# Mutating a minibinder against a DUF721 domain-containing protein

The target is a DUF721 domain-containing protein from unclassified Candidatus Latescibacteria.

Target sequence: MRESKGHPSSISELLRELISDLGIEKRLAETRVCQIWKEVVGEGLSRETAVVSIKRGRLFVKVRTPSWRNELTFLRSQIISKLNRRVGKKVVREIVFL

Starting binder: MSKLKKEVIKIIKDVKKEGIKKAKEYIKHKEDLKEIIDVIEEWADERIEVAENIDDNPEILIDLALMGTLLYLATKKAIKLYLKEKKEAQ

Modelled complex:
Amino acid sequence: MRESKGHPSSISELLRELISDLGIEKRLAETRVCQIWKEVVGEGLSRETAVVSIKRGRLFVKVRTPSWRNELTFLRSQIISKLNRRVGKKVVREIVFL
Amino acid sequence: MSKLKKEVIKIIKDVKKEGIKKAKEYIKHKEDLKEIIDVIEEWADERIEVAENIDDNPEILIDLALMGTLLYLATKKAIKLYLKEKKEAQ
């Protein structure tokens, strides 16, 4: 049996390892959360909010009016759950409304 | 589609094409060439799809362009290391 797996055995495995070392997969998952924000909160709320960034599991969202901030804070856990379900992994731990 | 979104998508497409071009230039073994091209296409196309479907957000779009550039740099390094390994084995 000639199959051993101590070191990358193919150029595709080598490239995949280099990509993993750069953390690019995690950054993409975070970006996908931002991509689907509108779908999760709906058209009305998406017009009142703007995703700013996501860093280390914290999603930063600017809210146009203070009254919507209170409403969104109440819904925070439901929004987190929907975002993570749509992305397929637990990326968002917290939402910070600005 | 915004001007920034179009520019970011073009950057990712350009680095995809350059990565494939470099692979074709330096990798002579057909199966190895196909393998690296498949990975390059998979990763670049995924980022292009994300860029096409995200709202116009400059910080996020620029981050996607950075991911594309990092993928290209990783591709060049993988080719370099692959060629070094092949030369040492001969």
């Amino acid at each position: 049996m000639r199959e051993s797996k101590g070191h990358p055995s193919s150029i595709s495995e080598l490239l995949r390892e280099l990509i993993s070392d750069l953390g690019i997969e995690k950054r993409l998952a975070e970006t996908r959360v931002c991509q689907i924000w509108k779908e999760v909160v709906g058209e009305g709320l998406s017009r009142e909010t703007a995703v700013v960034s996501i860093k280390r599991g914290r999603l930063f969202v600017k809210v146009r009016t203070p009254s919507w901030r209170n409403e969104l804070t109440f819904l925070r856990s439901q929004i987190i759950s929907k975002l993570n379900r749509r992305v397929g992994k637990k990326v968002v731990r917290e939402i910070v409304f600005l | 589609m915004s001007k920034l979104k179009k520019e970011v998508i073009k950057i990712i497409k350009d680095v995809k094409k350059e990565g494939i071009k470099k692979a074709k230039e330096y990798i002579k073994h057909k199966e190895d060439l196909k393998e690296i091209i498949d990975v390059i296409e998979e990763w670049a196309d995924e980022r292009i799809e994300v860029a096409e479907n995200i709202d116009d957000n400059p910080e996020i779009l620029i981050d996607l362009a950075l991911m594309g550039t990092l993928l290209y740099l990783a591709t060049k390094k993988a080719i370099k290391l692959y060629l070094k390994e092949k030369k040492e084995a001969q």

Every structure here is predicted, and every verdict on binding is computed from those structures rather than measured.

1. The first variant carries V50L in the binder's second helix and, by the model, is less likely to bind than the starting design. V50 rests against target L28 and R32. Leucine is longer and branches farther from the backbone, but the variant cannot be placed reliably on the target, so there are no new contacts to explain the loss.

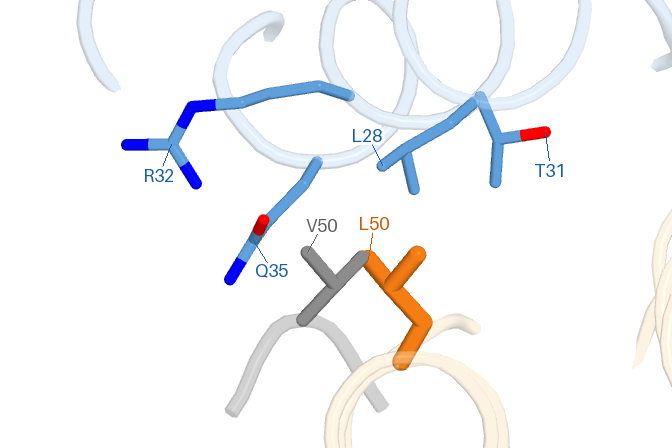
V50L near target L28, T31, R32 and Q35, with the old side chain in gray, the new one in orange and target residues in blue. Each close-up shows one of several predicted models, with close polar atoms joined by dashes; only those that persist from model to model count as bonds in the text.

2. V39T, E46S and L70Y together are expected to hurt. Binder V39 lies against target S12, L15 and R16, binder E46 meets target L28, and binder L70 only grazes target L22 and I24. The variant has no dependable binding mode. A more polar residue at 39 and a shorter one at 46 may weaken the packing, though no single mutation can be blamed.

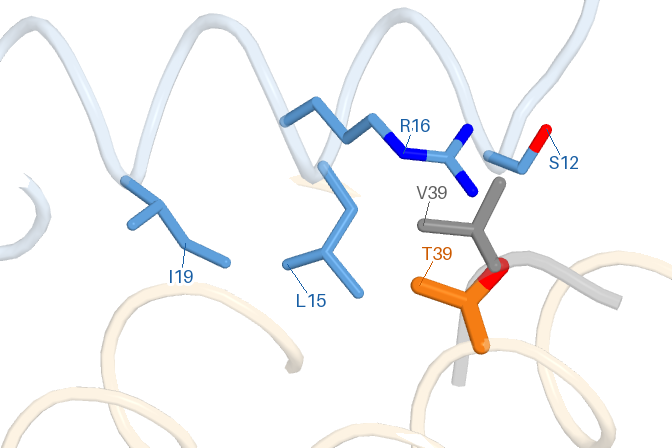
V39T beside target S12, L15, R16 and I19.

3. Combining I36M, N53M and A74N is predicted to be damaging. Binder I36 sits on target I11 and L15, while binder N53 brushes target Q35 and binder A74 skims target L15, L18, I19 and L22. The new arrangement is uncertain, but a polar asparagine is plausibly a poor neighbor for those hydrophobic side chains.

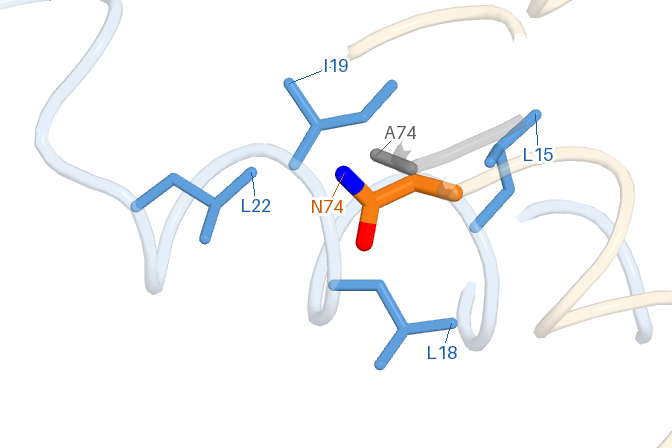
A74N with target L15, L18, I19 and L22.

4. With E35K, E46D and T75N, the modelled interface deteriorates. Binder E35 is at the edge of target S10, I11 and S12, binder T75 is close to target L15, and binder E46 leans on target L28. Aspartate has less reach than glutamate, which could matter, but the complex is too uncertain to tell, and the other two mutations may contribute.

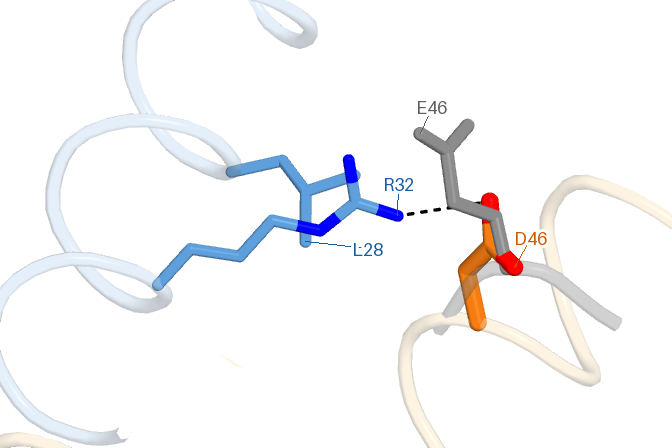
E46D next to target L28 and R32.

5. The pair I54P and M67I is expected to hurt. Binder I54, in a loop, contacts target C34 and Q35, and binder M67, in the third helix, lies across target I24, R27 and L28. No trustworthy placement emerges. Proline may constrain the loop, or branched isoleucine may fit poorly where flexible methionine sits.

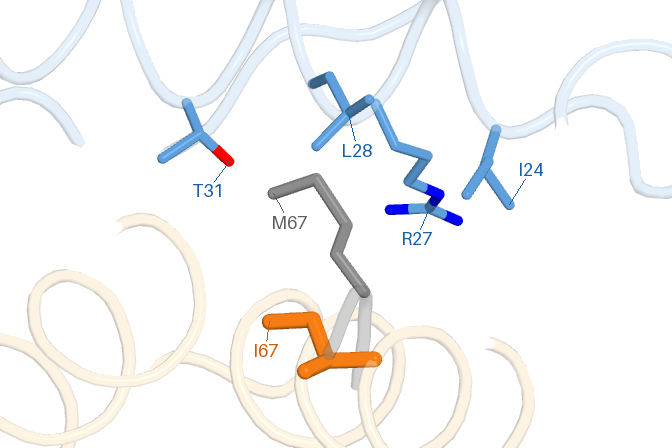
M67I among target I24, R27, L28 and T31.

6. E49I with D63Q makes binding less likely, by the model. In the working design, binder E49 forms a salt bridge with target R32, and binder D63 forms one with target R27. Both mutations remove a negative charge facing an arginine, a reasonable explanation even though the variant's own contacts cannot be established.

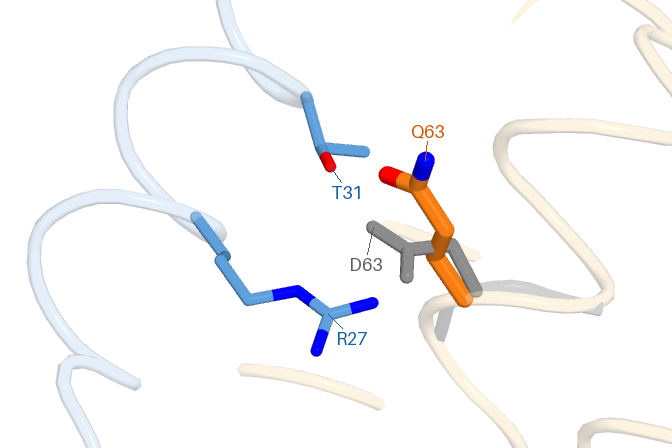
D63Q near target R27 and T31, with the variant laid onto the earlier design's pose.

7. I40P plus M67I is predicted to be damaging. Binder I40 hardly reaches target L15, but it lies within the second helix, where proline would interrupt backbone hydrogen bonding. Again the binder finds no clear position. Both variants with M67I also introduce a proline, so the cost of losing methionine's contacts is not isolated.

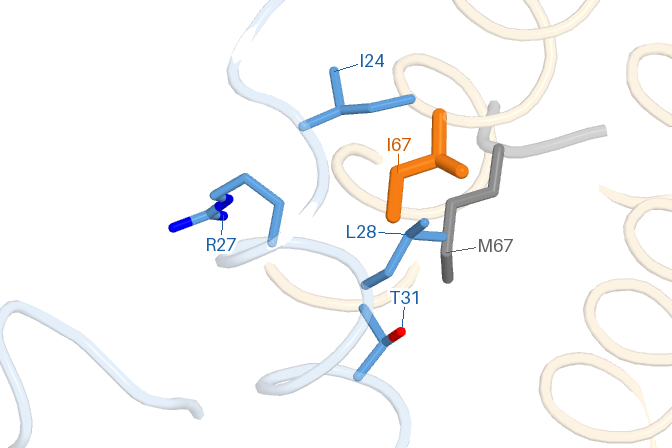
M67I and the neighboring target residues I24, R27, L28 and T31.

8. Y82V alone is expected to hurt. Binder Y82, in the third helix, rests on target I11, and valine may be too short to do the same. That is an inference, since the variant's docking is unreliable. The starting sequence is still the working design.

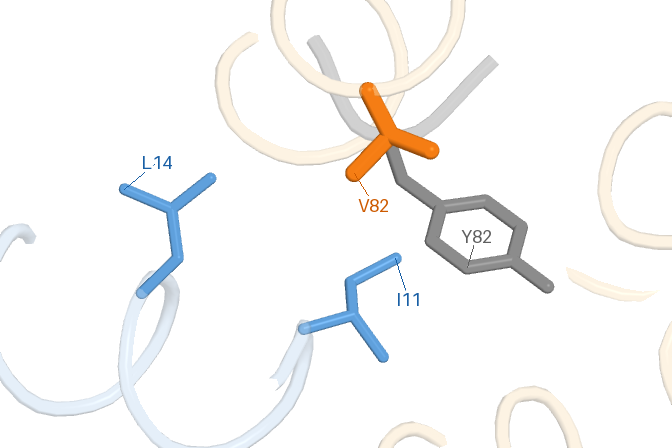
Y82V beside target I11 and L14.

9. With W43Y, the modelled interface improves greatly. Binder W43, in the second helix, contacts target I19 and E25. Tyrosine keeps both and also packs against and hydrogen bonds to target R16, while binder D63 gains packing with target R27. A smaller ring with a polar tip may suit this border between hydrophobic and charged residues. This variant becomes the working design.

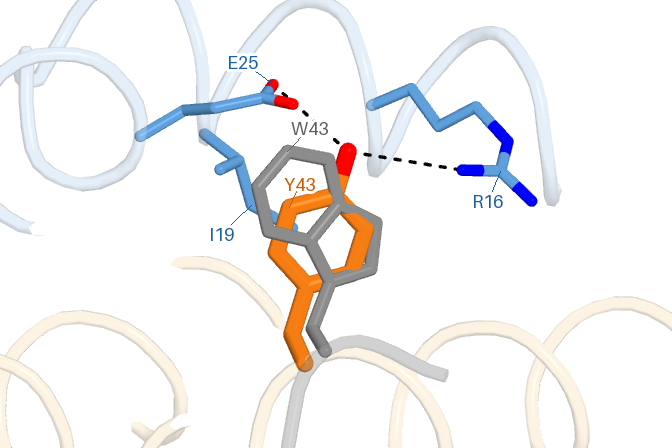
W43Y with target R16, I19 and E25.

10. Adding V15L and R47L is predicted to be advantageous. Binder position 15, in the first helix, has no steady target contact before or after. At binder position 47, leucine keeps arginine's contact with target L28 but gives up its hydrogen bond to the backbone of target I24. Binder V50 gains target T31 and Q35, and binder Y43 loses its contacts with target R16, so that hydrogen bond appears dispensable. Removing a positive charge near the target's arginines may help, as may altered packing inside the binder. Both mutations are carried forward.

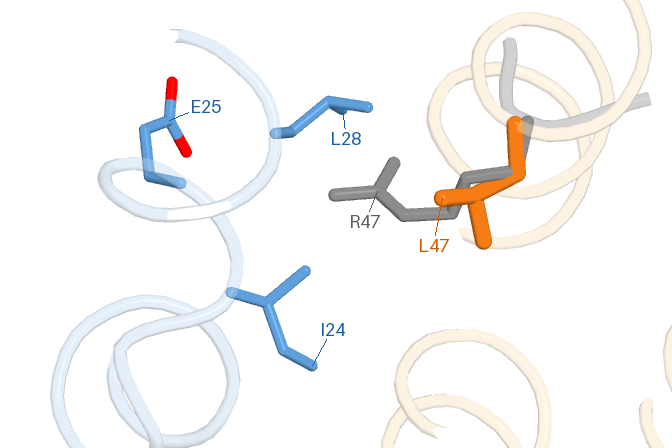
R47L near target I24, E25 and L28.

11. E46Q with V50L is predicted to be tolerated, with no clear gain. Binder Q46 hydrogen bonds to target R32, replacing glutamate's salt bridge and its packing against target L28 and R32. Binder L50 adds target R32 to valine's contacts with T31 and Q35. Elsewhere, binder Y43 reaches target L28 and binder E49 hydrogen bonds to target Q35, but binder I60 and M67 lose target T31 and I24, respectively. These changes may cancel, and the contrast with the first variant suggests that leucine's effect depends on the surrounding sequence. Neither mutation is kept.

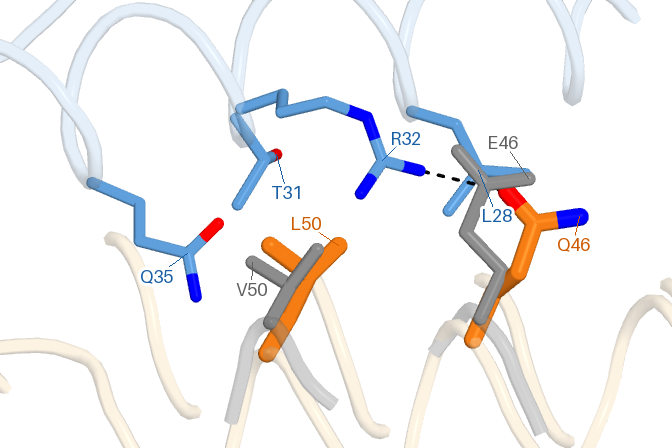
V50L and E46Q with target L28, T31, R32 and Q35.

12. E59I leaves the modelled interface about as good as before. Binder E59 only grazes V52, S53 and K55 on a target strand, and isoleucine just brushes the first two. Neither side chain engages much in this comparison, which may explain the indifference. The working design keeps E59.

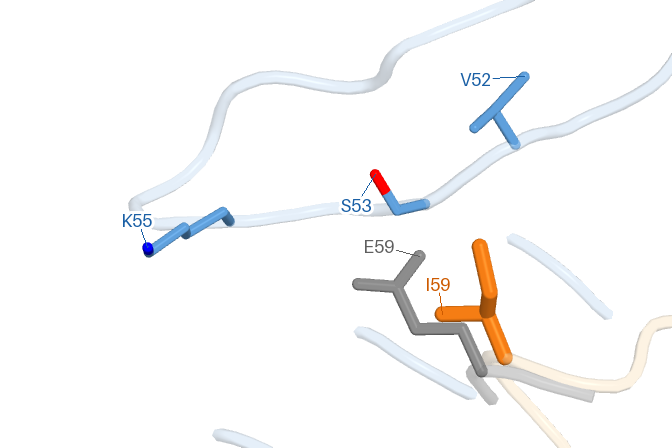
E59I alongside target V52, S53 and K55.

13. E46Q, V50I and N53S together are expected to help. Binder Q46 stays against target L28 and trades the salt bridge with target R32 for a hydrogen bond. Binder I50 holds target T31 and Q35 and extends to L28 and R32, and binder S53 hydrogen bonds to target Q35 where asparagine only packed. Binder Y43 gains target L28, while binder I54 loses target C34. Isoleucine keeps valine's branching and adds a carbon, so it may fill this site better, but the credit belongs to the set. All three enter the working design.

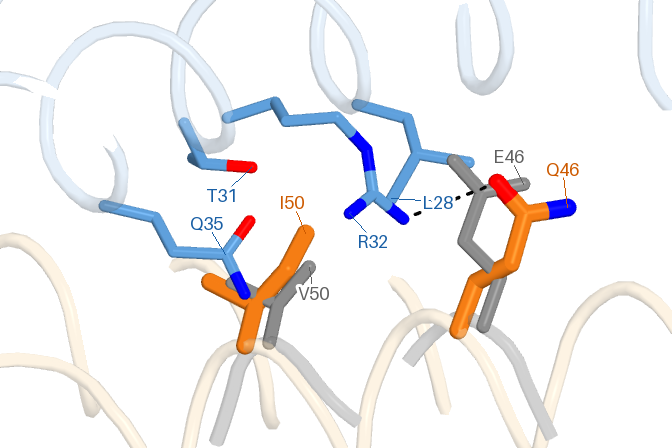
V50I and E46Q beside target L28, T31, R32 and Q35.

14. A variant with Y43F and M67Q is about as likely to bind as the working design, by the model. Binder F43 keeps target I19 and L28 but loses the packing and hydrogen bond that tyrosine now makes with target E25. Binder Q67 keeps target R27 and exchanges packing on target I24, L28 and T31 for a hydrogen bond to the L28 backbone. That bond and a new salt bridge from binder D55 to target K38 may offset the losses. The pair is not adopted.

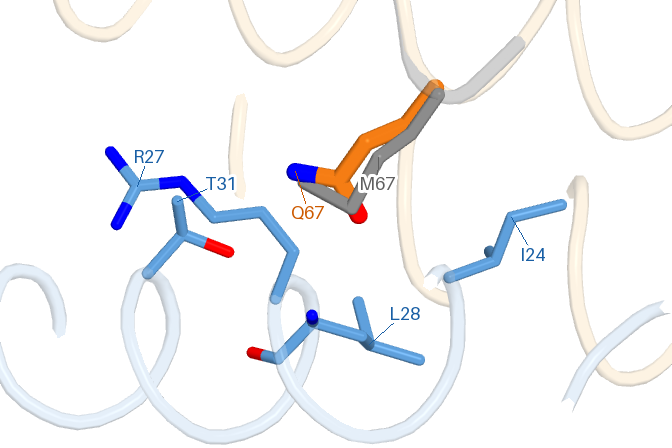
M67Q among target I24, R27, L28 and T31.

15. I40V, A78L and Y82R are predicted to be tolerated, without clear benefit. Binder position 40 remains marginal to target L15, and binder R82 meets target I11 as tyrosine does. Binder L78 adds target I11 and L18 to alanine's contacts with L14 and L15. Binder D32 and E35 also gain target I11, and E35 bonds to the backbone of target S12. However, binder I27, I36 and D63 lose packing on target I11, L15 and R27, respectively, so contact seems mostly redistributed. The working design is unchanged.

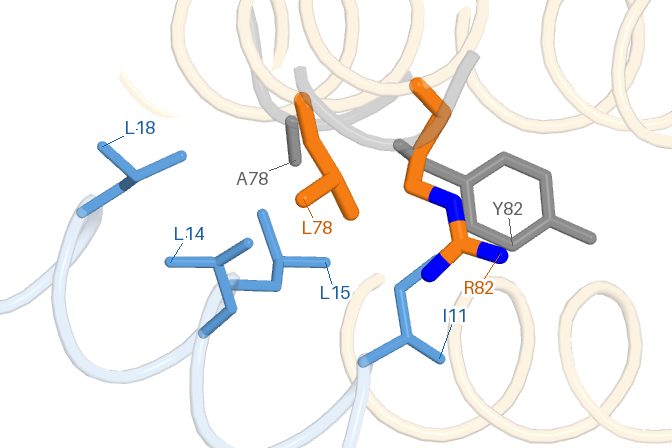
A78L and Y82R with target I11, L14, L15 and L18.

16. With Q46L and Y82H, the modelled interface deteriorates. Binder H82 still touches target I11, and binder L46 still touches target L28. Leucine cannot make glutamine's hydrogen bond to target R32, however, and the salt bridge from binder E49 to that arginine disappears too. Depriving it of these polar partners is a plausible cause, although histidine may contribute. Both mutations are dropped.

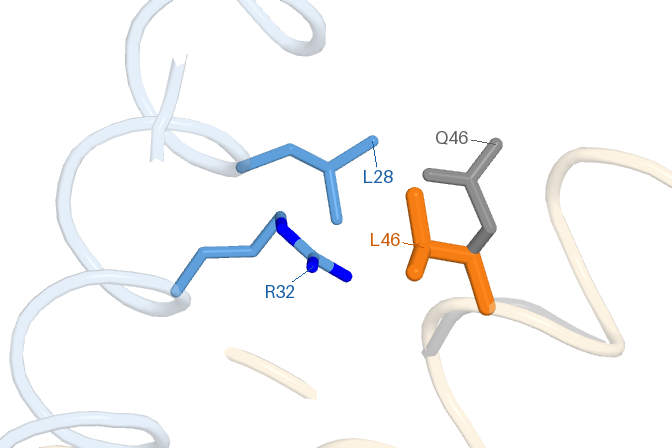
Q46L next to target L28 and R32.

The best design overall is variant 13, which carries V15L, W43Y, E46Q, R47L, V50I and N53S. Its interface is predicted with confidence, and by the model it is far more likely to bind than the starting design.

Final binder: MSKLKKEVIKIIKDLKKEGIKKAKEYIKHKEDLKEIIDVIEEYADQLIEIAESIDDNPEILIDLALMGTLLYLATKKAIKLYLKEKKEAQ

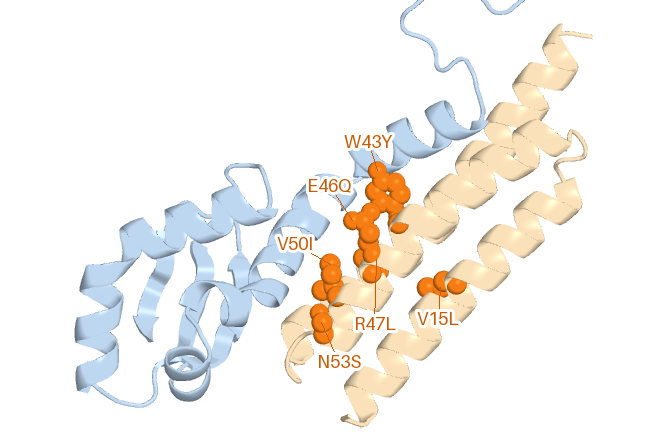
The whole final complex, with the target in pale blue, the binder in pale orange and side chains that differ from the start as orange spheres.

The predictions favor a binder whose second and third helices cover the target's hydrophobic helical surface. Binder I36, V39, L71, A78 and Y82 together meet target I11, L14, L15 and I19, while binder L47, I50, I60, L64 and M67 gather around target L28 and T31. Tyrosine in place of tryptophan at binder position 43 is the only gain traced to a single mutation. Phenylalanine is tolerated there alongside M67Q, so ring size may matter more than the hydroxyl. Leucine at 47 and isoleucine at 50 are favored as parts of combinations.

Around that surface, the predictions favor polar partners: binder E42 for target R16, binder D63 for target R27, binder Q46 and E49 for target R32, and binder S53 for target Q35. They disfavor shrinking binder Y82 to valine, at least in the starting design. On the weaker evidence of combined mutations, they also argue against removing the acids at binder positions 49 and 63 together, a short or purely hydrophobic residue at 46, polar residues facing target L15, and proline at binder position 40 or 54.